# Minibinder contacts with the loops of Streptomyces inosine-5'-monophosphate dehydrogenase

Surface loops rich in charged residues pose an awkward chemical problem. Their side chains are already well solvated, and a binder that covers them has to replace the lost water with suitable partners while finding what little nonpolar surface there is. This site on Streptomyces inosine-5'-monophosphate dehydrogenase consisted of two such loop segments, with an isoleucine and an alanine set among aspartates, glutamates and arginines.

Target sequence: MQHRTIGDLMTRPVVHVRTDTTFKAVVATLAHNDVTAVPVVDDIGRPVGVVSEADLVRRIAQRPDPAGPTRLPEPTDRSTGENVTVEELMTTPAVCARPEWTVVEAARIMVAEGVKRLPVVDEAERLVGIVSRGDLLRVFLRRDDSQREEISRDVLVRTLGLAPADMTVEVDEGQVTIAALLDDAQLVPVVERLCLGVDGVVSVDMHVSGRGAGTGPVGTRD

Starting binder, 66 residues: MTLEEFRRMVERMTYDEAKALLQRYNAEYDRMKAEGLSKTAAGRRKLEEIRIAADVVPAKRRARLQ

Predicted starting complex, target first:
């Protein structure tokens, strides 16, 4: 739960290309799948590199331009990279991750190797997924959603028997805010303790109302 | 030896043996490719054997860990 693995985060199935894929086919693949980079694999399914939009643009920028400024749109503005293969364009060697790695392990490798993405390989060195820096960072956003669902469903509804209509749960970076209709204010410490037991919760702020009593937030004097 | 017989042979291996065989076969295929032999019958056969071993090795790893 708390220490998610790369296998949990990686994108599957993984869009990839082969070493003999042409420039134009790579462009089409990135566009069709709405991705900015893909792994490049050899005949036996091993990642040998990664090709990205940046790699493609870098190749275009290396073209001779004796005329000076770029004229767009122009018939002669065609990419000369259409007759090259991805093997010539890709970032090599491929720096790969394993599904059992933690987020921290993957982040350390990305920093040490200066890469934004890691192809993920199994014990046979075959490509099984891809993970990006953005995927690692999104762990924190999904943690909030996961925590909200766990608190709402498992703590408040299942354990304490509260109706979903009688409560609102919000989670922001481990800070939990609960608005609930409770007939018994003595339950507030119990709810707080149970919510603090959820992995990654930093604080709990309860706002409680009763049906037969005046309303007031938890922790206020009035 | 048929590919099915090859698969059974690899399945009888330990994890470490199967992984070592796969690594050796990968190196052999890389040499075949460098020599222009990957499209021959021998090269195509080697590729099929690699595919089989690549299926078996991860399955053995999971069983070993359980």
């Amino acid at each position: 739960m708390q220490h998610r693995t790369i296998g949990d985060l990686m994108t599957r199935p993984v869009v990839h290309v082969r070493t003999d894929t042409t420039f134009k086919a790579v462009v089409a693949t990135l566009a069709h799948n709405d991705v900015t980079a893909v792994p490049v694999v050899d005949d036996i399914g091993r990642p040998v590199g990664v090709v990205s939009e940046a790699d493609l643009v870098r190749r275009i920028a290396q073209r001779p331009d004796p005329a000076g400024p770029t004229r767009l749109p122009e018939p002669t503005d065609r990419s000369t990279g259409e007759n090259v293969t991805v093997e010539e364009l890709m970032t090599t060697p491929a720096v790969c991750a394993r599904p059992e790695w933690t987020v921290v392990e993957a982040a350390r490798i990305m920093v040490a190797e200066g890469v934004k993405r890691l192809p993920v390989v199994d014990e046979a060195e075959r490509l099984v997924g891809i993970v990006s820096r953005g995927d690692l960072l999104r762990v924190f956003l999904r943690r909030d959603d996961s925590q909200r669902e766990e608190i709402s469903r498992d703590v408040l509804v299942r354990t304490l028997g509260l109706a979903p209509a009688d409560m609102t749960v919000e989670v922001d970076e481990g800070q939990v805010t609960i608005a609930a209709l409770l007939d018994d204010a003595q339950l507030v410490p119990v709810v707080e303790r149970l919510c603090l037991g959820v992995d990654g919760v930093v604080s709990v702020d309860m706002h409680v109302s009763g049906r037969g009593a005046g309303t007031g937030p938890v922790g206020t004097r009035d | 030896m048929t590919l099915e017989e090859f698969r059974r042979m690899v399945e009888r291996m330990t994890y470490d043996e199967a992984k070592a065989l796969l690594q050796r076969y990968n190196a052999e295929y890389d040499r075949m490719k460098a020599e222009g032999l990957s499209k021959t019958a021998a090269g195509r056969r080697k590729l099929e054997e690699i595919r089989i071993a690549a299926d078996v090795v991860p399955a053995k790893r999971r069983a070993r860990l359980q």

All complexes described here were modelled, so both the structures and the binding outcomes are predictions and were not measured.

Helices 2 and 3 of the binder faced the site. One target segment presented D42, D43, I44 and R46, and the other ran from D122 to R126. Each trial made one change to the best design so far and was compared with that design.

## Helix 2 and the target's arginines

Trial 1, Y29R on helix 2, made the modelled interaction weaker. Binder Y29 had hydrogen-bonded to target D43 and rested against both D43 and I44. Arginine could in principle pair with the aspartate, but the variant could not be placed reliably, suggesting that a flexible charge was a poor substitute for the ring and its hydroxyl.

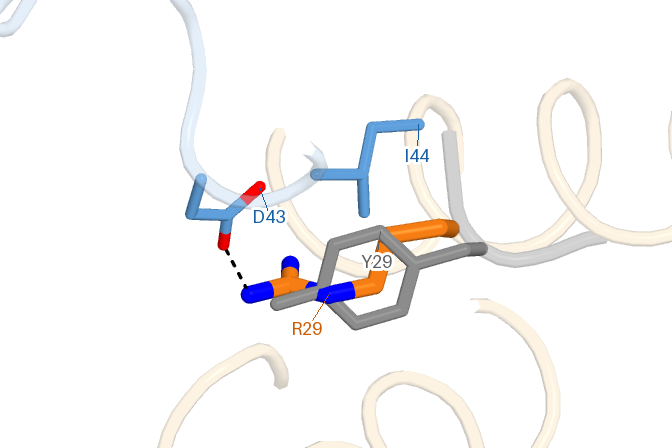
Y29R beside target D43 and I44, with the old side chain gray, the new one orange and target residues blue. Dashes in these pictures mark polar contacts in a single prediction; some don't hold up in repeat predictions, and the text doesn't count them.

In trial 2, N26E on the same helix had a negative predicted effect. Binder N26 had lain against target I44, whereas the glutamate variant had no dependable binding geometry. An added negative charge may have been unwelcome between two acidic loops.

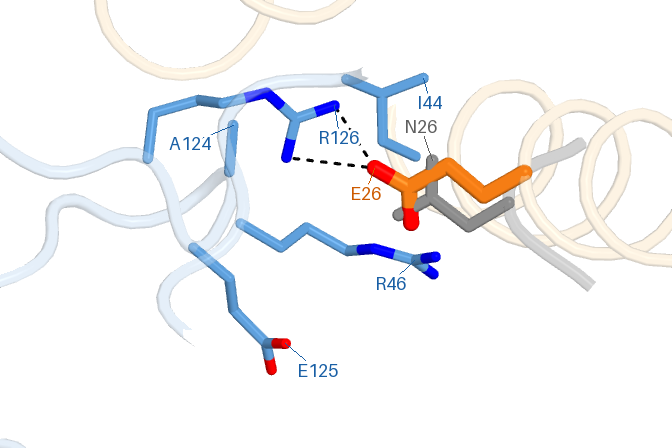
N26E with target I44, R46, A124, E125 and R126.

N26V, in trial 3, was also disfavored by the calculation. Valine offered a nonpolar partner for target I44, which the asparagine had touched, yet the binder's position became uncertain. Hydrophobicity alone was apparently insufficient, and a side chain branched at its beta carbon also tends to suit a helix poorly.

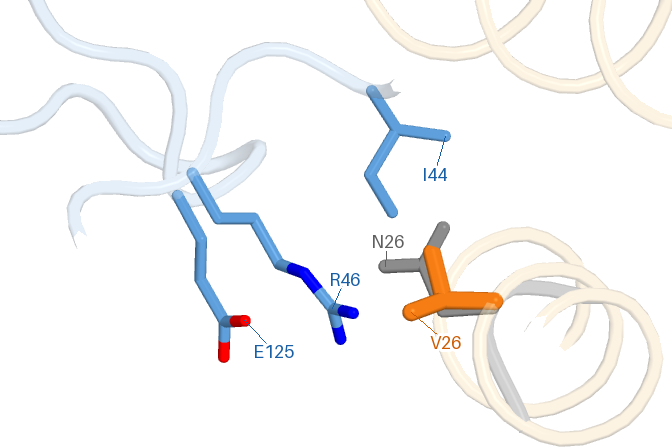
N26V laid onto the earlier design's pose, with target I44, R46 and E125.

Trial 4 made the change D55E on helix 3, which was predicted to be damaging. Binder D55 had formed a salt bridge with target R126. Glutamate kept the charge but yielded no trustworthy arrangement of the complex, so the pairing may have depended on aspartate's shorter reach.

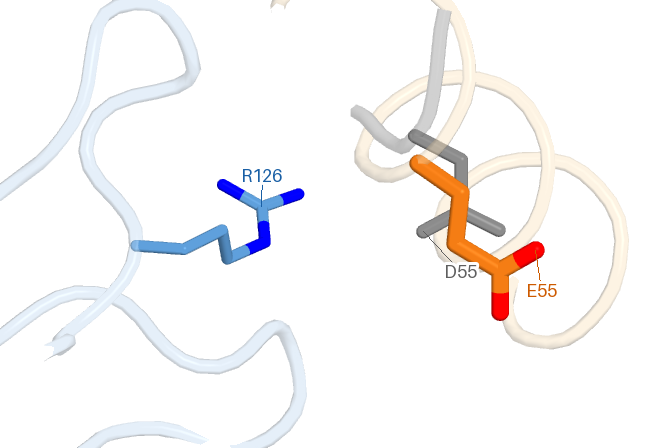
D55E next to target R126.

With N26Y in trial 5, the modelled interaction got stronger, and this variant replaced the start as the best design so far. The tyrosine kept the contact with target I44, reached target R46 and hydrogen-bonded to the backbone of target A124. Nearby, binder Q23 gained a hydrogen bond to target E125. The benefit probably came from bridging the loops, with the ring covering one and the hydroxyl engaging the other.

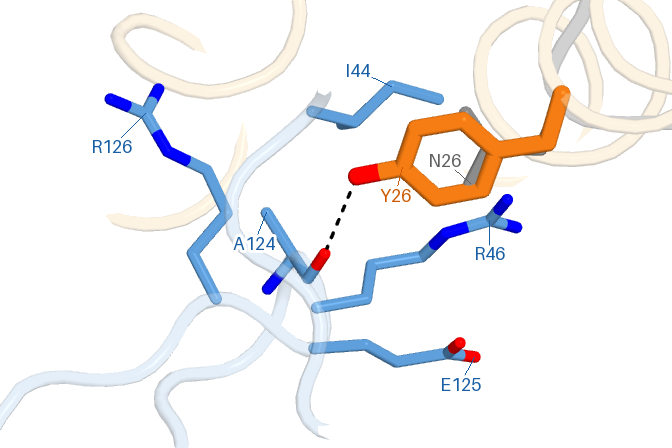
N26Y among target I44, R46, A124, E125 and R126.

## Around target E123 and A124

Trial 6, R61Y near the end of helix 3, was predicted to be advantageous and was carried forward alongside Y26. Binder R61 had formed a salt bridge with target E123 in the starting complex, but after trial 5 it only leaned on that residue. Tyrosine touched the same glutamate. A stiffer ring may have covered its methylene groups at less cost in flexibility, although the contacts did not establish a cause.

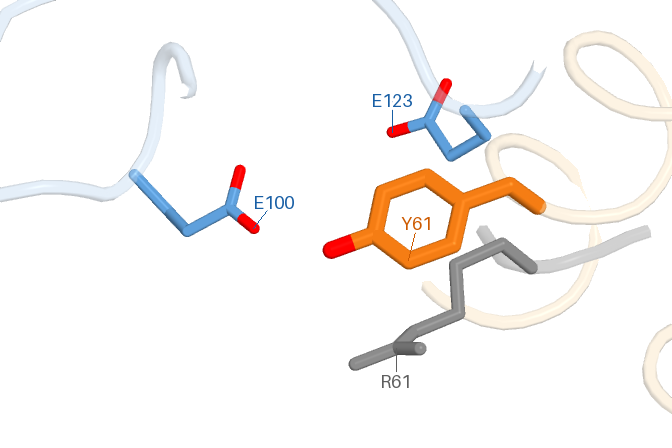
R61Y with target E100 and E123.

Y26W made the modelled interaction much weaker in trial 7. In the best design so far, binder Y26 touched target I44, R46 and E125 and bonded to the A124 backbone. No credible placement emerged with tryptophan, which is aromatic too but is bulkier and lacks the hydroxyl that presumably made this bond.

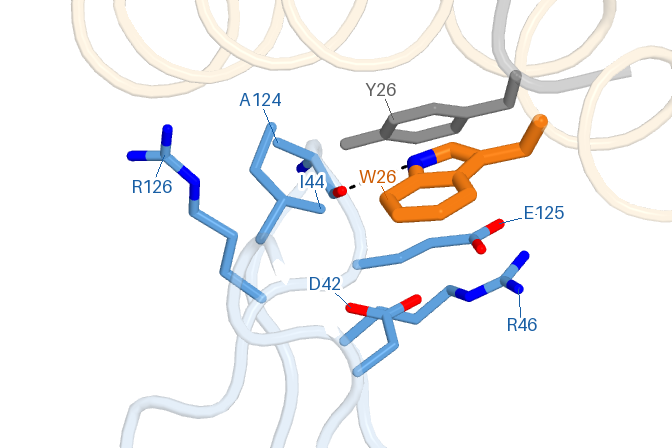
Y26W surrounded by target D42, I44, R46, A124, E125 and R126.

The calculation disfavored V57F, the helix 3 change in trial 8. Valine had sat against target E123, and phenylalanine extended that contact to target A124, while neighboring binder P58 lost its own contact with A124. The ring seems to have competed for surface that was already covered.

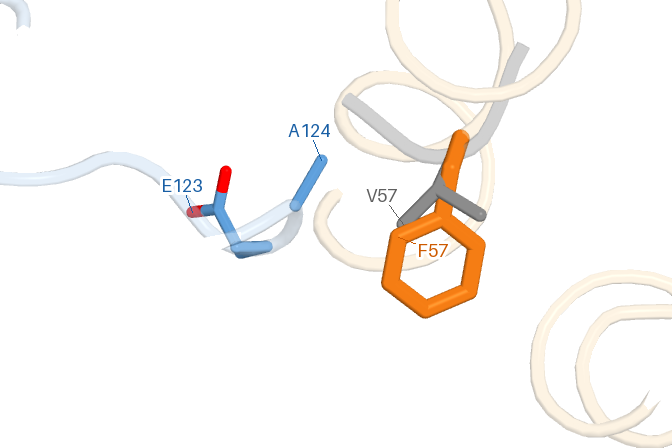
V57F beside target E123 and A124.

In trial 9, the predicted effect of P58I was strongly negative. The proline had rested on target A124, but isoleucine met D42, D43 and I44 on the other target loop. Binder I50 lost touch with target I44, and binder R51 lost a hydrogen bond to the target D43 backbone. Although proline usually disturbs a helix, here its compact ring or the local shape it imposed may have kept helix 3 aligned with the site.

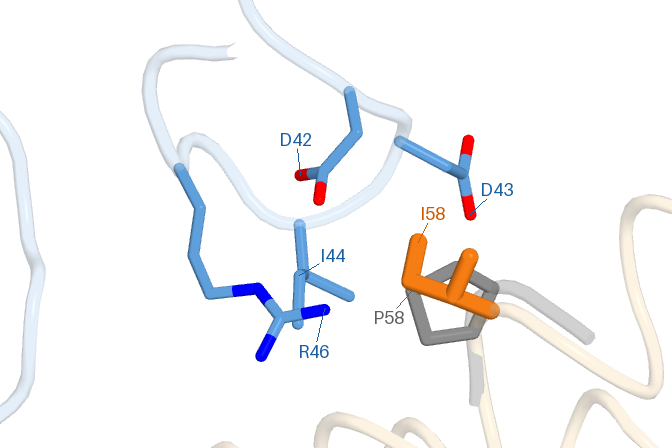
P58I with target D42, D43, I44 and R46, the old binder laid onto the new pose.

## Around target I44 and R126

Trial 10, I50F on helix 3, was predicted to be very damaging. Binder I50 had made a nonpolar contact with target I44, and phenylalanine left the binding geometry unresolved. Binder Y26, Y29 and L47 also gathered around that isoleucine, so there was probably little room for another ring.

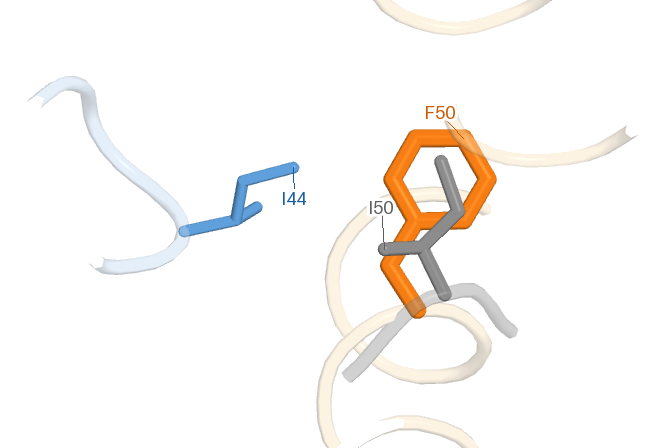
I50F next to target I44.

I50T, in trial 11, was favored by the calculation and joined Y26 and Y61 in the best design so far. Threonine still touched target I44, and binder Y26 now also settled against target A124. Threonine is branched like isoleucine but smaller and more polar, and the reduced bulk may have let the tyrosine seat more closely.

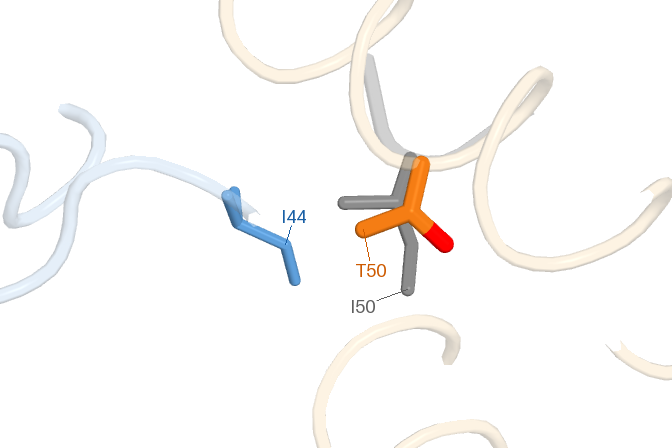
I50T next to target I44.

Trial 12 introduced A54Q, one turn farther along helix 3, and the modelled interaction weakened. Alanine had lain against target R126 and made a backbone hydrogen bond to it. Glutamine preserved both, touched target A124 and bonded to the target I44 backbone. However, binder Y26 no longer nestled against A124, and binder L47 left target D43. The new contacts apparently did not repay the disturbance to existing ones.

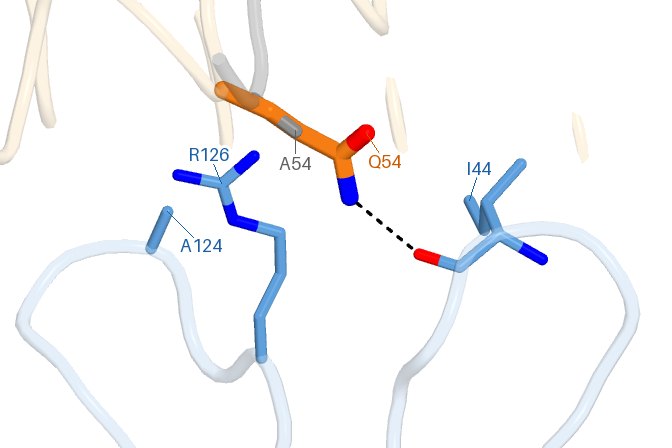
A54Q with target I44, A124 and R126.

Y26I was heavily disfavored by the calculation in trial 13. Isoleucine retained only the contact with target I44, giving up target R46 and A124, including the backbone hydrogen bond. Binder L47 also parted from I44. Like valine earlier, this aliphatic side chain seemed unable to span the two loops.

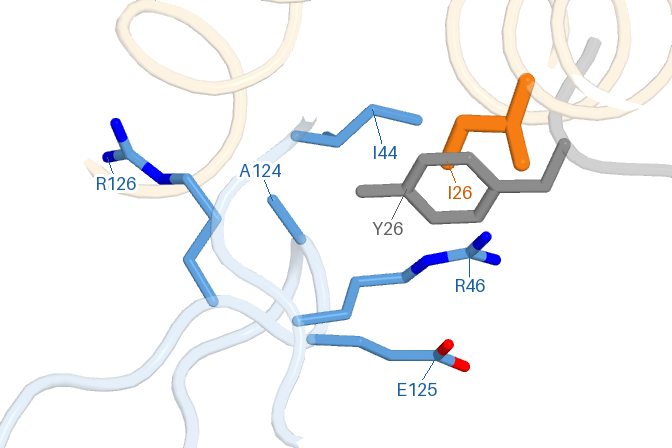
Y26I among target I44, R46, A124, E125 and R126.

## Along the E123–R126 loop and across to target D43

In trial 14, V57E had a negative predicted effect. Valine's contact with target E123 gave way to two carboxylates lying close together. Elsewhere, binder Y15 gained a hydrogen bond and binder K19 a salt bridge to E123, and binder R51 made a backbone hydrogen bond to target R126, while binder L47 lost target I44. Charge repulsion and the lost nonpolar contact plausibly outweighed the polar gains.

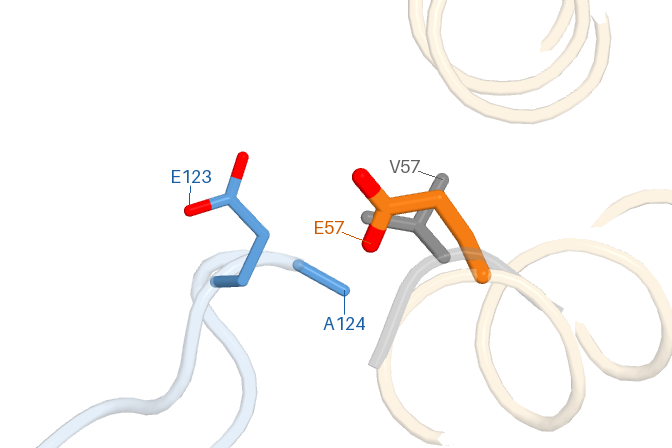
V57E beside target E123 and A124.

The modelled interaction became far weaker with L22Y, the helix 2 change in trial 15. Leucine had touched target A124. Tyrosine did so too, reached target I44 and bonded to the A124 backbone, and the binder shifted on the site. Binder Y26 lost its own bond to that backbone, binder Y29 came off I44, and the salt bridge from binder D30 to target R46 broke. The two tyrosines appeared to compete for the same partner.

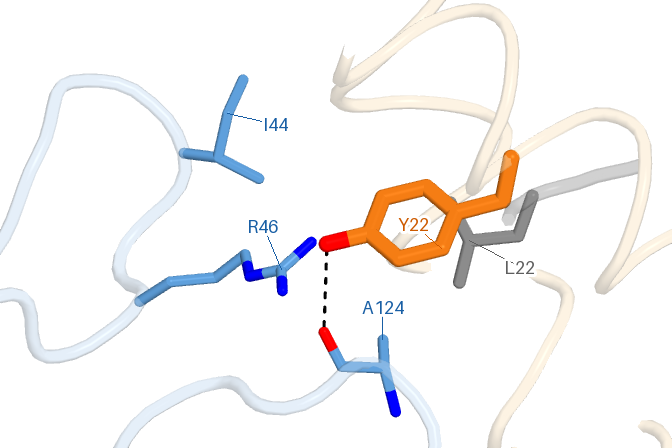
L22Y with target I44, R46 and A124.

Trial 16, A54T, was predicted to be highly damaging. Threonine kept alanine's contact and backbone hydrogen bond with target R126 and also touched target A124, so the contacts did not explain the size or direction of the effect. Taken with A54Q, the result suggested that this position needed a very small side chain.

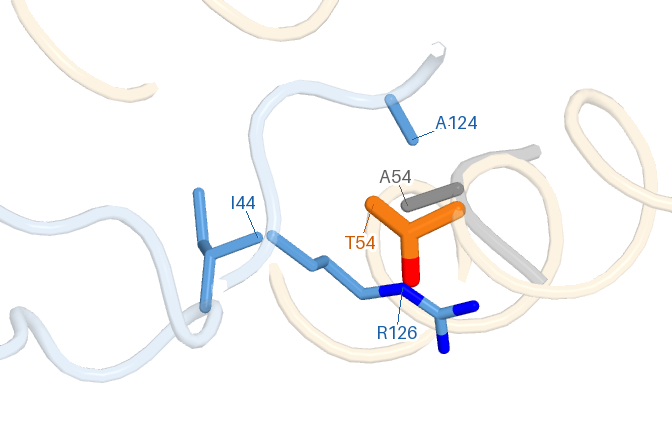
A54T with target I44, A124 and R126.

For K33L on helix 2, in trial 17, the predicted effect was sharply negative. Lysine had formed a salt bridge with target D43, whereas leucine made no persistent contact with the target. The change likely deprived an aspartate at the interface of its countercharge and supplied nothing in return.

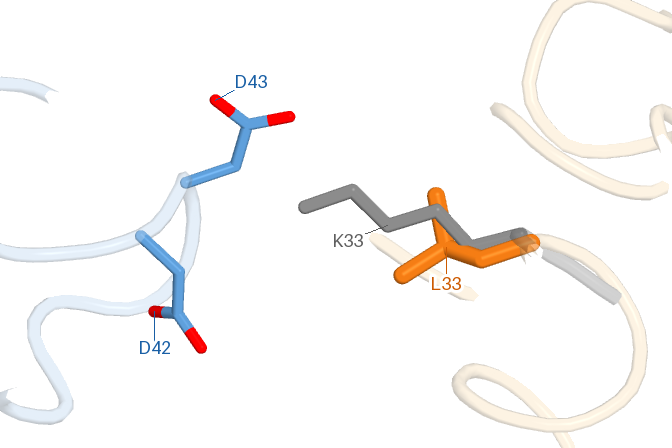
K33L near target D42 and D43.

## The interface as a whole

The best design overall came from trial 11 and carried N26Y, I50T and R61Y. Its modelled interaction was much stronger than that of the start, and its interface was predicted with confidence.

Final binder sequence: MTLEEFRRMVERMTYDEAKALLQRYYAEYDRMKAEGLSKTAAGRRKLEETRIAADVVPAKYRARLQ

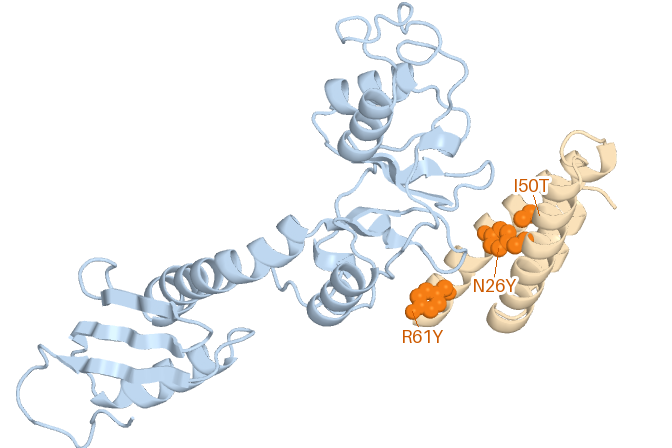
The final complex, with the target pale blue, the binder pale orange and the side chains that differ from the start as orange spheres.

Against this target, the predictions favored a binder that tied the two loops together. Tyrosine at binder position 26 did this best among the residues tried, lying against target I44, R46 and A124 and bonding to the A124 backbone. Binder Y29, L47 and a small T50 completed the enclosure of I44. On the other loop, compact binder residues L22, V57 and P58, together with the ring of Y61, covered target D122 to A124, and alanine was preferred at binder position 54, against target R126.

Around this core, the predictions favored matched polar partners: binder K33 with target D43, and the short binder D55 with target R126. Binder D30, Q23 and R51 met target R46, E125 and the D43 backbone respectively, though they, like L47, were never varied. The calculations argued against extra bulk at binder positions 22, 50, 54 and 57, acids at 26 or 57, and the replacements tried for Y29, K33, D55 and P58. They also gave no reward to added contacts that displaced the existing ones around target I44 and A124.